# Reshaping a minibinder against a Frigoribacterium DUF4287 protein

The starting design was a 92-residue minibinder with three helices, set against a DUF4287 domain-containing protein from Frigoribacterium. Its acidic N-terminus lay among target arginines, while its second and third helices rested on the target's helices and reached the neighboring strands. All structures and binding effects described here were computed, and none was measured in a laboratory.

Target sequence: MDGQGGDDRRRRPVISDARLASGTGRSSEQWFALLDGAGATRLSHAQIARLLVDEHEVPGWWAQSITVRYEQARGMRLPGQQPDGTFTVAVSRSLRGEPLELLDLSVERFAEFAGGAPHSTSRAAAHPTARWRLDGDVRLQLMVSPGAGGKCSVSLTQSRLRLPERVEPAREAMTRAFRVMGDRQN

Starting design: MDFDDDDSFDERLEELDEFISFLERMQRRYPALRSPRLRKRLADLRSSFRMLRRQRDRMDPEDFQYLLRGHEDWAEFIHDEFRRALRRSRRR

Here is the predicted structure of the unmutated complex.
């Protein structure tokens, strides 16, 4: 299950089945059966979303949501798999601190894990970010998302992983990087 | 593709917003792009993009990146449709 850090907002579904049913007139199960009947397991994400919009008048956002759920329910997408076939995995923590202070601390604390200084940072953005290029064309991103109560969500994301077998080792390495960060904070 | 996953999510969202705005300007400029079908397609994309931005902080990064790429691809598909429609209008 994704998004299991200390941030409650990351645990809630974006759109509930009840909202989907009221907004589109069909439950997820009913949409899945309709898509099965149309042979949708042989279609791309874009083709499924377009079928829902064009043939069933589903508004575009709902069509994207139904498509993602369908792909997951039918095993068409492995966990973390992106449209280009590469994989993305993230780990996050809710940490107390000011956003730019947390960014700078995290860049320092993750330097050994990341192999040095980030190749770029975006400090003025709404979500301060640092980015590294790792071996094997892998991308690492640190992102700080301001929250309530003096806390921020701090996440590490690796993307462009070429094999599904690399997802769990990447997740564990980032999880360990956060544990090391917490130890030094004490 | 015009979109680069070396950019932050904020940068990619801004780039996509600018590209959708570009498509909206094309549609205003060329009558051949204003059929009910093409107007609906671009409006749907704009509406979905707004929701993607609104829901960003409620998604895991893996899911957000997946949907962001999907929207980028969707925008490119609409651009291709616009180019085809313009070519057809010039042959007549």
């Amino acid at each position: 299950m994704d998004g299991q850090g200390g941030d409650d907002r990351r645990r809630r579904p974006v759109i509930s089945d009840a909202r989907l049913a009221s907004g589109t007139g069909r439950s997820s199960e009913q949409w899945f059966a309709l898509l099965d009947g149309a042979g949708a397991t042989r279609l791309s994400h874009a083709q499924i979303a377009r079928l829902l919009v064009d043939e069933h008048e589903v508004p575009g956002w709902w069509a994207q949501s139904i498509t993602v759920r369908y792909e997951q329910a039918r095993g068409m997408r492995l966990p973390g798999q992106q449209p280009d076939g590469t994989f993305t995995v993230a780990v996050s923590r809710s940490l107390r601190g000011e956003p730019l202070e947390l960014l700078d601390l995290s860049v320092e604390r993750f330097a050994e894990f990341a192999g040095g200084a980030p190749h770029s940072t975006s400090r003025a953005a709404a979500h301060p970010t640092a980015r590294w290029r790792l071996d094997g064309d892998v991308r690492l991103q640190l992102m700080v998302s301001p929250g309530a109560g003096g806390k921020c969500s701090v996440s590490l994301t690796q993307s462009r992983l070429r094999l599904p077998e690399r997802v769990e080792p990447a997740r564990e390495a980032m999880t360990r990087a956060f544990r090391v960060m917490g130890d030094r904070q004490n | 593709m015009d979109f680069d996953d070396d950019d932050s999510f904020d940068e990619r969202l801004e780039e996509l917003d600018e590209f959708i705005s570009f498509l909206e300007r094309m549609q205003r400029r060329y009558p051949a792009l204003r059929s009910p079908r093409l107007r609906k397609r671009l409006a749907d994309l704009r509406s979905s993009f707004r929701m993607l931005r609104r829901q960003r902080d409620r998604m895991d990064p893996e899911d957000f990146q997946y949907l962001l790429r999907g929207h980028e691809d969707w925008a490119e598909f609409i651009h291709d449709e616009f180019r085809r429609a313009l070519r057809r209008s010039r042959r007549r």

Binder helix 2 gathered around target W61, and helix 3 set Y66 among target H45, V68, R77 and P83. Each variant was made from the best design so far, the incumbent, and compared with it. Changed positions always belong to the binder.

## D to S at position 10, R to Y at position 58

D10, in helix 1, hydrogen-bonded to target H127 and the backbone of A126 and H127. R58 only grazed target R12 and V14. The variant was predicted to bind far more weakly and was dropped. It had no reliable pose. Serine may have been too short to hold that loop, though the tyrosine could also have been responsible.

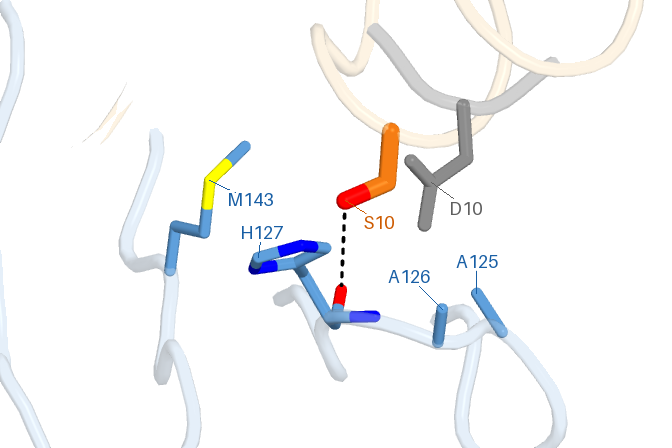
D to S at position 10 near target A125, A126 and H127, with the old side chain gray, the new one orange and target residues blue. Each close-up shows one of several predicted models, with close polar atoms joined by dashes; the description keeps to bonds found in a majority of the models.

## E to M at position 62, F to I at position 77

In helix 3, E62 lay against target T88, V89 and A90, hydrogen-bonding to the A90 backbone, while F77 rested on target R50. Predicted affinity fell sharply, and the starting design stayed. No convincing complex emerged, perhaps because methionine cannot replace the carboxylate's hydrogen bond.

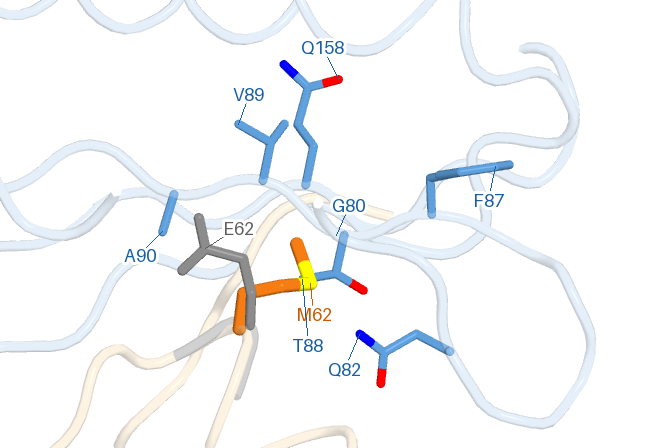
E to M at position 62, laid onto the earlier pose, near target Q82, T88, V89 and A90.

## Q to M at position 55, P to I at position 61

Q55, in helix 2, touched target V14 and W61; binder P61, early in helix 3, touched target A90. The pair was predicted to be very helpful and became the incumbent. M55 kept the tryptophan contact, and I61 reached beyond A90 to target M143 and T157. Better hydrophobic coverage was the likely reason, though the credit could not be divided.

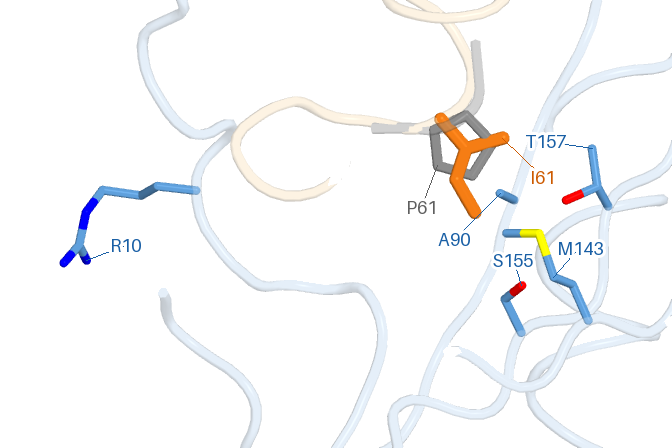
P to I at position 61, near target A90, M143 and T157.

## M to E at position 59, Y to N at position 66

M59, in the loop before helix 3, leaned on target V14. Y66 filled its site and hydrogen-bonded to target H45 and E71. These changes were predicted to be very harmful and were discarded. The pose became uncertain, plausibly because asparagine could not fill the ring's space or because glutamate put charge against a valine.

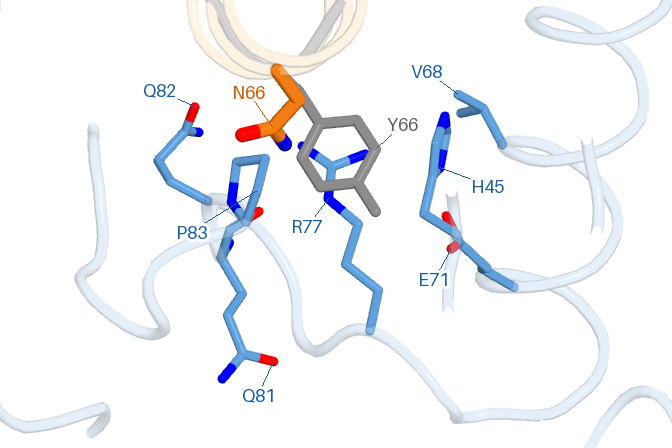
Y to N at position 66, laid onto the earlier pose, among target H45, V68, E71, R77 and P83.

## E to A at position 11, F to P at position 77

E11 made a salt bridge with target R131 and a hydrogen bond with S122; F77 now only brushed target R50. The pair was predicted to be harmless but no better, so the incumbent stood. Neither new residue held a steady contact. Both positions appeared dispensable, pointing to position 62 in the earlier variant that also replaced F77.

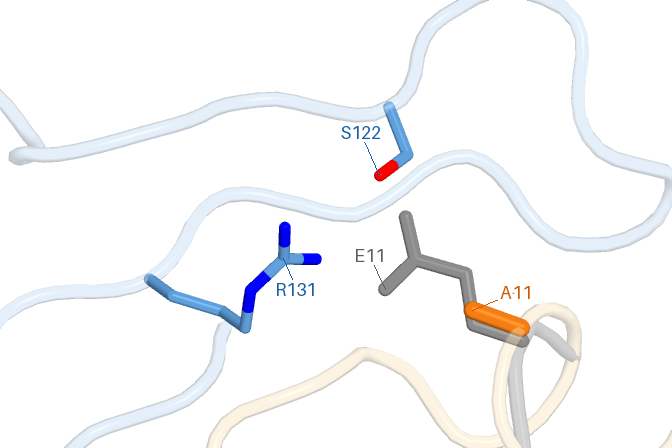
E to A at position 11, near target S122 and R131.

## M to W at position 59, E to M at position 62

M59 still touched target V14, and E62 sat against target G80 and the T88 to A90 strand. Predicted affinity dropped steeply, and neither change was kept. Again there was no trustworthy pose. Methionine at 62 was the recurring suspect, although tryptophan might also have crowded the loop.

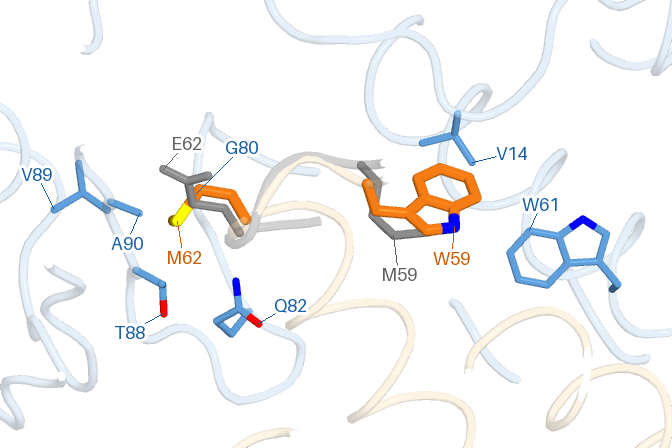
M to W at position 59 and E to M at position 62, laid onto the earlier pose, near target V14, W61, T88 and A90.

## E to K at position 62

This change alone reversed the charge of the residue bonded to the target's A90 backbone. The variant was predicted to bind much more weakly and was set aside, with no dependable pose. Like methionine, lysine cannot accept a hydrogen bond as a carboxylate does, which could explain all the results here. Nearby target arginines may also have repelled it.

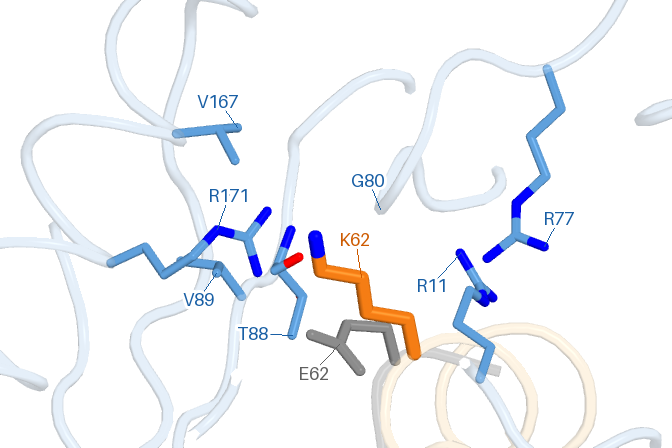
E to K at position 62, laid onto the earlier pose, near target R77, G80, T88 and V89.

## R to Q at position 56

R56, at the end of helix 2, lay against target H127. Predicted affinity rose, and this variant became the incumbent. Q56 only skimmed target H127 and M143, but binder D57 now packed against H127 and the backbone of binder D6 bonded to target R131. Removing a long, positive side chain may have let its neighbors settle against this arginine-rich target.

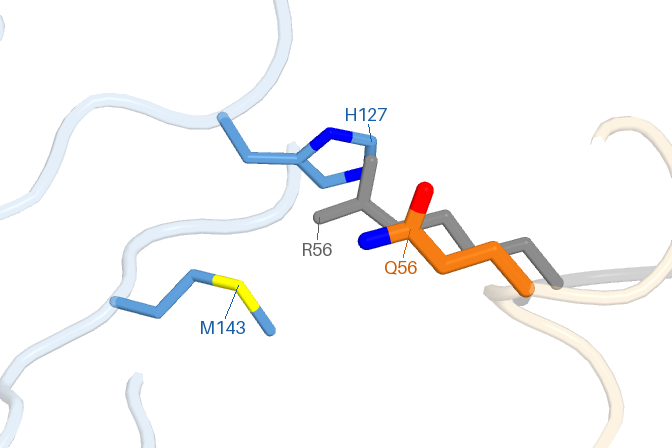
R to Q at position 56, near target H127 and M143.

## F to Y at position 9, D to R at position 44

F9 touched target M143, and D44, in helix 2, grazed target V53. Predicted affinity was essentially unchanged, and the pair was not adopted. Y9 preserved the aromatic contact and R44 rested on V53, while binder D10 and E11 lost contacts with target A125 and S122, respectively. Small gains and losses may have cancelled.

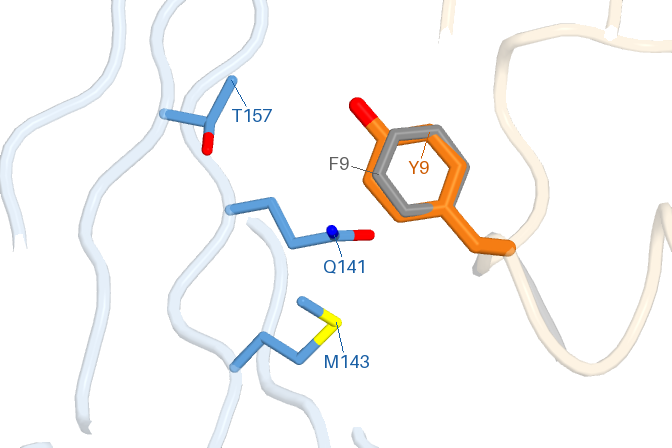
F to Y at position 9, near target Q141, M143 and T157.

## L to I at position 52, Q to N at position 56

L52 packed against target W61, while Q56 sat lightly by target H127 and M143. The combination was predicted to be harmful and was dropped. N56 gained a hydrogen bond to H127, but both I52 and binder L67 were out of steady contact with W61. Poorer packing around the tryptophan probably outweighed the new bond.

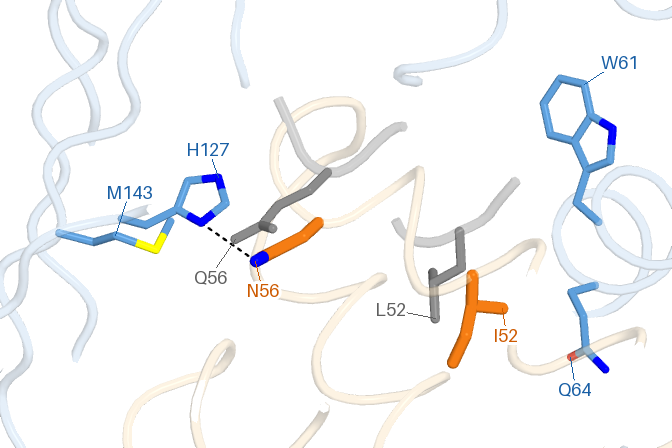
L to I at position 52 and Q to N at position 56, near target W61, Q64, H127 and M143.

## Y to F at position 30, M to Q at position 51

Y30 lay in a loop with no steady target contact, and M51 touched target W61. The changes were predicted to be harmless, without a gain, and were not carried forward. F30 remained unengaged and Q51 still touched W61, suggesting that this edge of the patch tolerated an uncharged polar side chain.

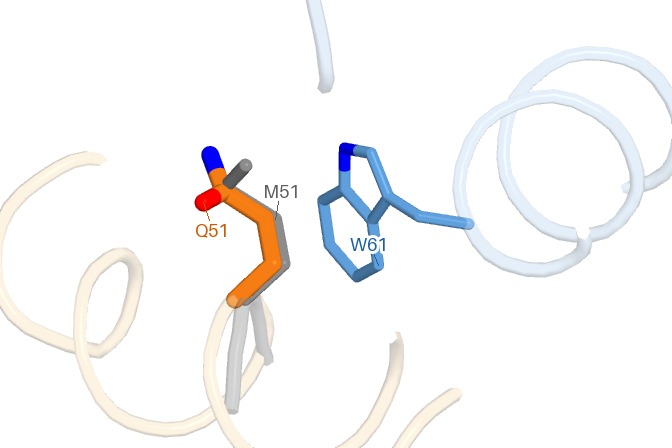
M to Q at position 51, beside target W61.

## S to K at position 48, L to R at position 52

Both original residues lay on one face of helix 2, against target W61. The variant was predicted to bind far more weakly, leaving the incumbent in place. It could not be placed with confidence. Lysine and arginine can lie on aromatic rings, but here their length and charge probably disrupted a close fit.

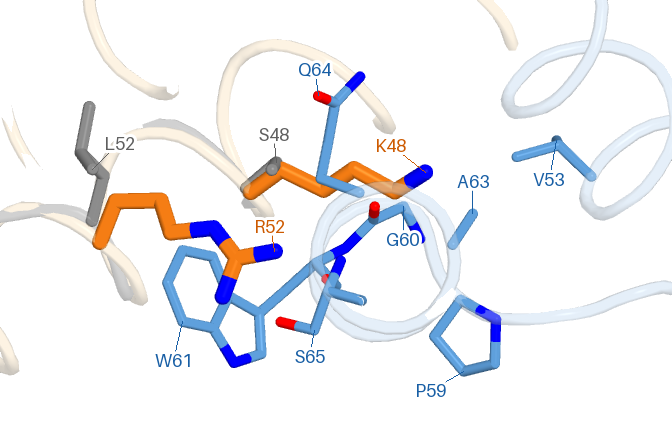
S to K at position 48 and L to R at position 52, laid onto the earlier pose, near target G60, W61 and Q64.

## S to W at position 8, D to Y at position 10

S8 touched target T129, and D10 held the target's A125 to H127 loop. Predicted affinity fell a long way, and the pair was rejected. W8 added contact with A125 and Y10 still bonded to H127, but the bonds to the loop's backbone vanished. Binder D6 also lost its bonds to target R131 and R133. The bulky rings seemed to rearrange the N-terminus, and new salt bridges from binder D2 and D4 did not compensate.

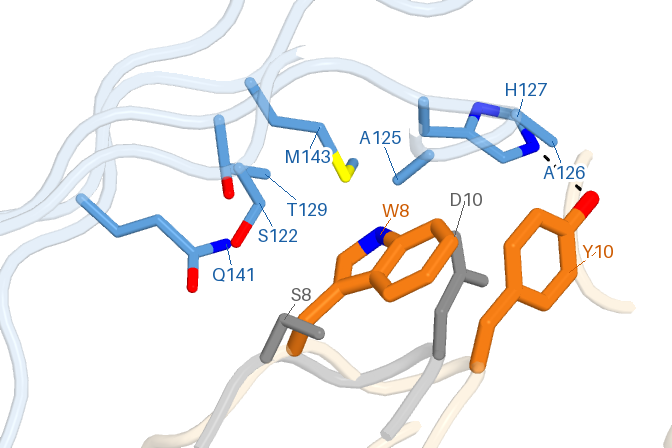
S to W at position 8 and D to Y at position 10, near target A125, A126, H127 and T129.

## D to Q at position 10, Q to L at position 56

D10 and Q56 both met target H127, the former through hydrogen bonds and the latter only lightly. This variant was predicted to bind more weakly and was not kept. Q10 retained the bonds to the loop's backbone, and L56 packed on target H127 and M143. However, position 10 and binder D57 lost their bonds to the histidine side chain, a polar network that extra packing apparently could not replace.

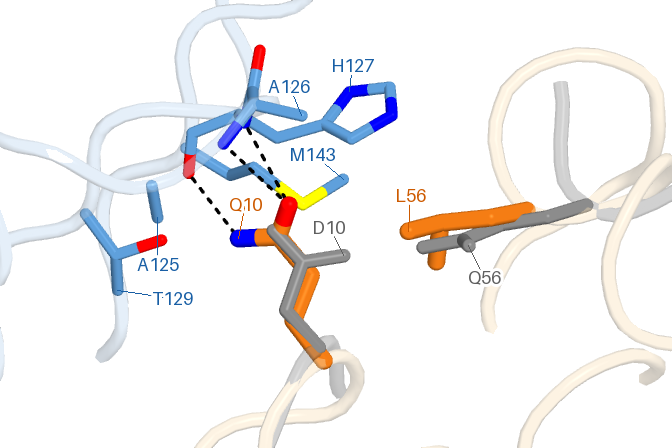
D to Q at position 10 and Q to L at position 56, near target A126, H127 and M143.

## F to Y at position 9, Y to H at position 66

F9 rested on target M143, while Y66 sat in its site, bonded to target E71. The pair was predicted to be severely harmful and was discarded; no credible pose remained. Since Y9 had been tolerated earlier, histidine was the likelier cause. Like asparagine, it probably fell short of E71 and underfilled the site.

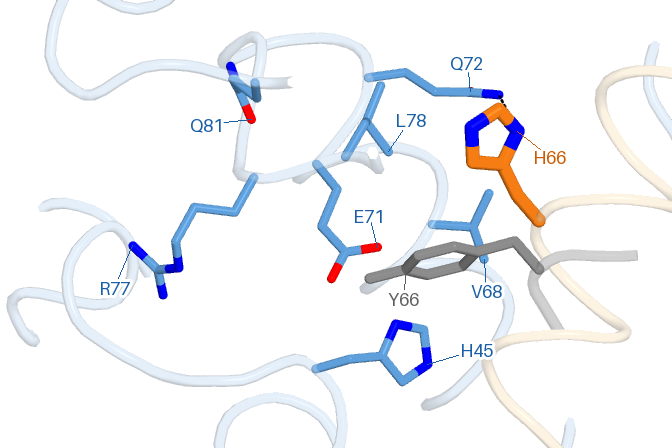
Y to H at position 66, laid onto the earlier pose, among target H45, V68, E71 and R77.

## L to W at position 52, D to Q at position 63

L52 touched target W61, and D63, in helix 3, made a salt bridge with target R77 and a hydrogen bond with Q72. Predicted affinity fell markedly, so the incumbent stayed. Neither new residue made steady contact. Lost charge pairing, a ring too large for leucine's place, or both could account for this.

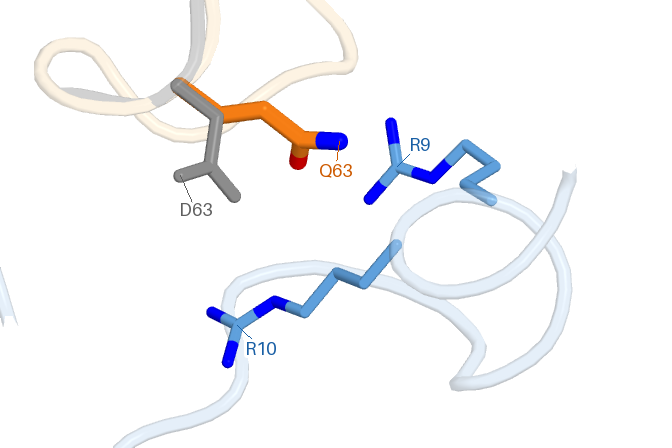
D to Q at position 63, with the old binder laid onto the new pose, near target R9 and R10.

## I to M at position 61, G to A at position 70

I61 touched target A90, M143 and T157; G70, within helix 3, had no steady contact. The variant was predicted to bind more tightly and became the incumbent. M61 kept A90 and M143, A70 reached target H45, and binder D57 gained a hydrogen bond to target S145. Alanine may also have steadied the helix, though neither change was tried alone.

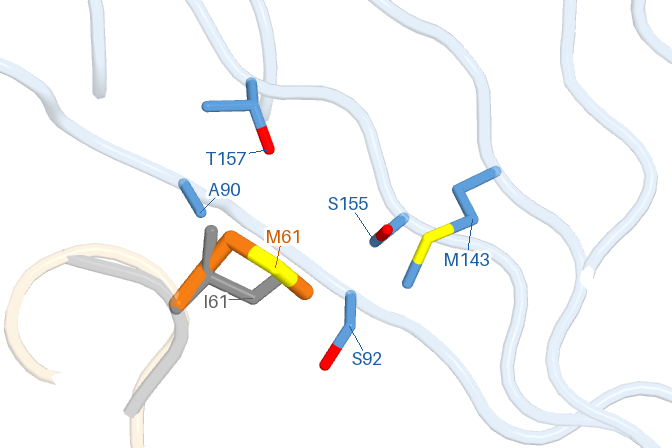
I to M at position 61, near target A90, M143 and T157.

## What the predictions favor

That last variant was the overall best, with a confidently modelled interface and predicted affinity far above the starting design's. It carried Q to M at position 55, R to Q at position 56, P to M at position 61 and G to A at position 70.

Final design: MDFDDDDSFDERLEELDEFISFLERMQRRYPALRSPRLRKRLADLRSSFRMLRRMQDRMDMEDFQYLLRAHEDWAEFIHDEFRRALRRSRRR

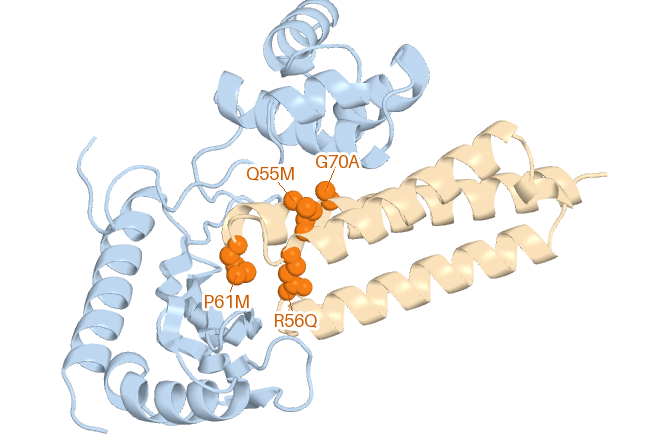
The final complex, with the target pale blue, the binder pale orange and side chains that differ from the start as orange spheres.

The predictions favored glutamate at binder position 62 against the target's strand backbone, tyrosine at 66 reaching target E71, and aspartate at 10 on the H127 loop. Around target W61 they favored leucine at 52 and methionine at 55. A medium-sized hydrophobic residue at 61 suited target A90 and M143, as alanine at 70 suited target H45. Most of these preferences were inferred from paired changes; only positions 56 and 62 were changed alone.

Glutamine was preferred to arginine at 56, and the acidic residues at 5, 6 and 63 looked worth keeping, while positions 11, 30, 51 and 77 appeared forgiving. The predictions argued against positive charge at 62, long charged side chains at 48 and 52, smaller residues at 66, and bulky rings that displace hydrogen bonds to the H127 loop.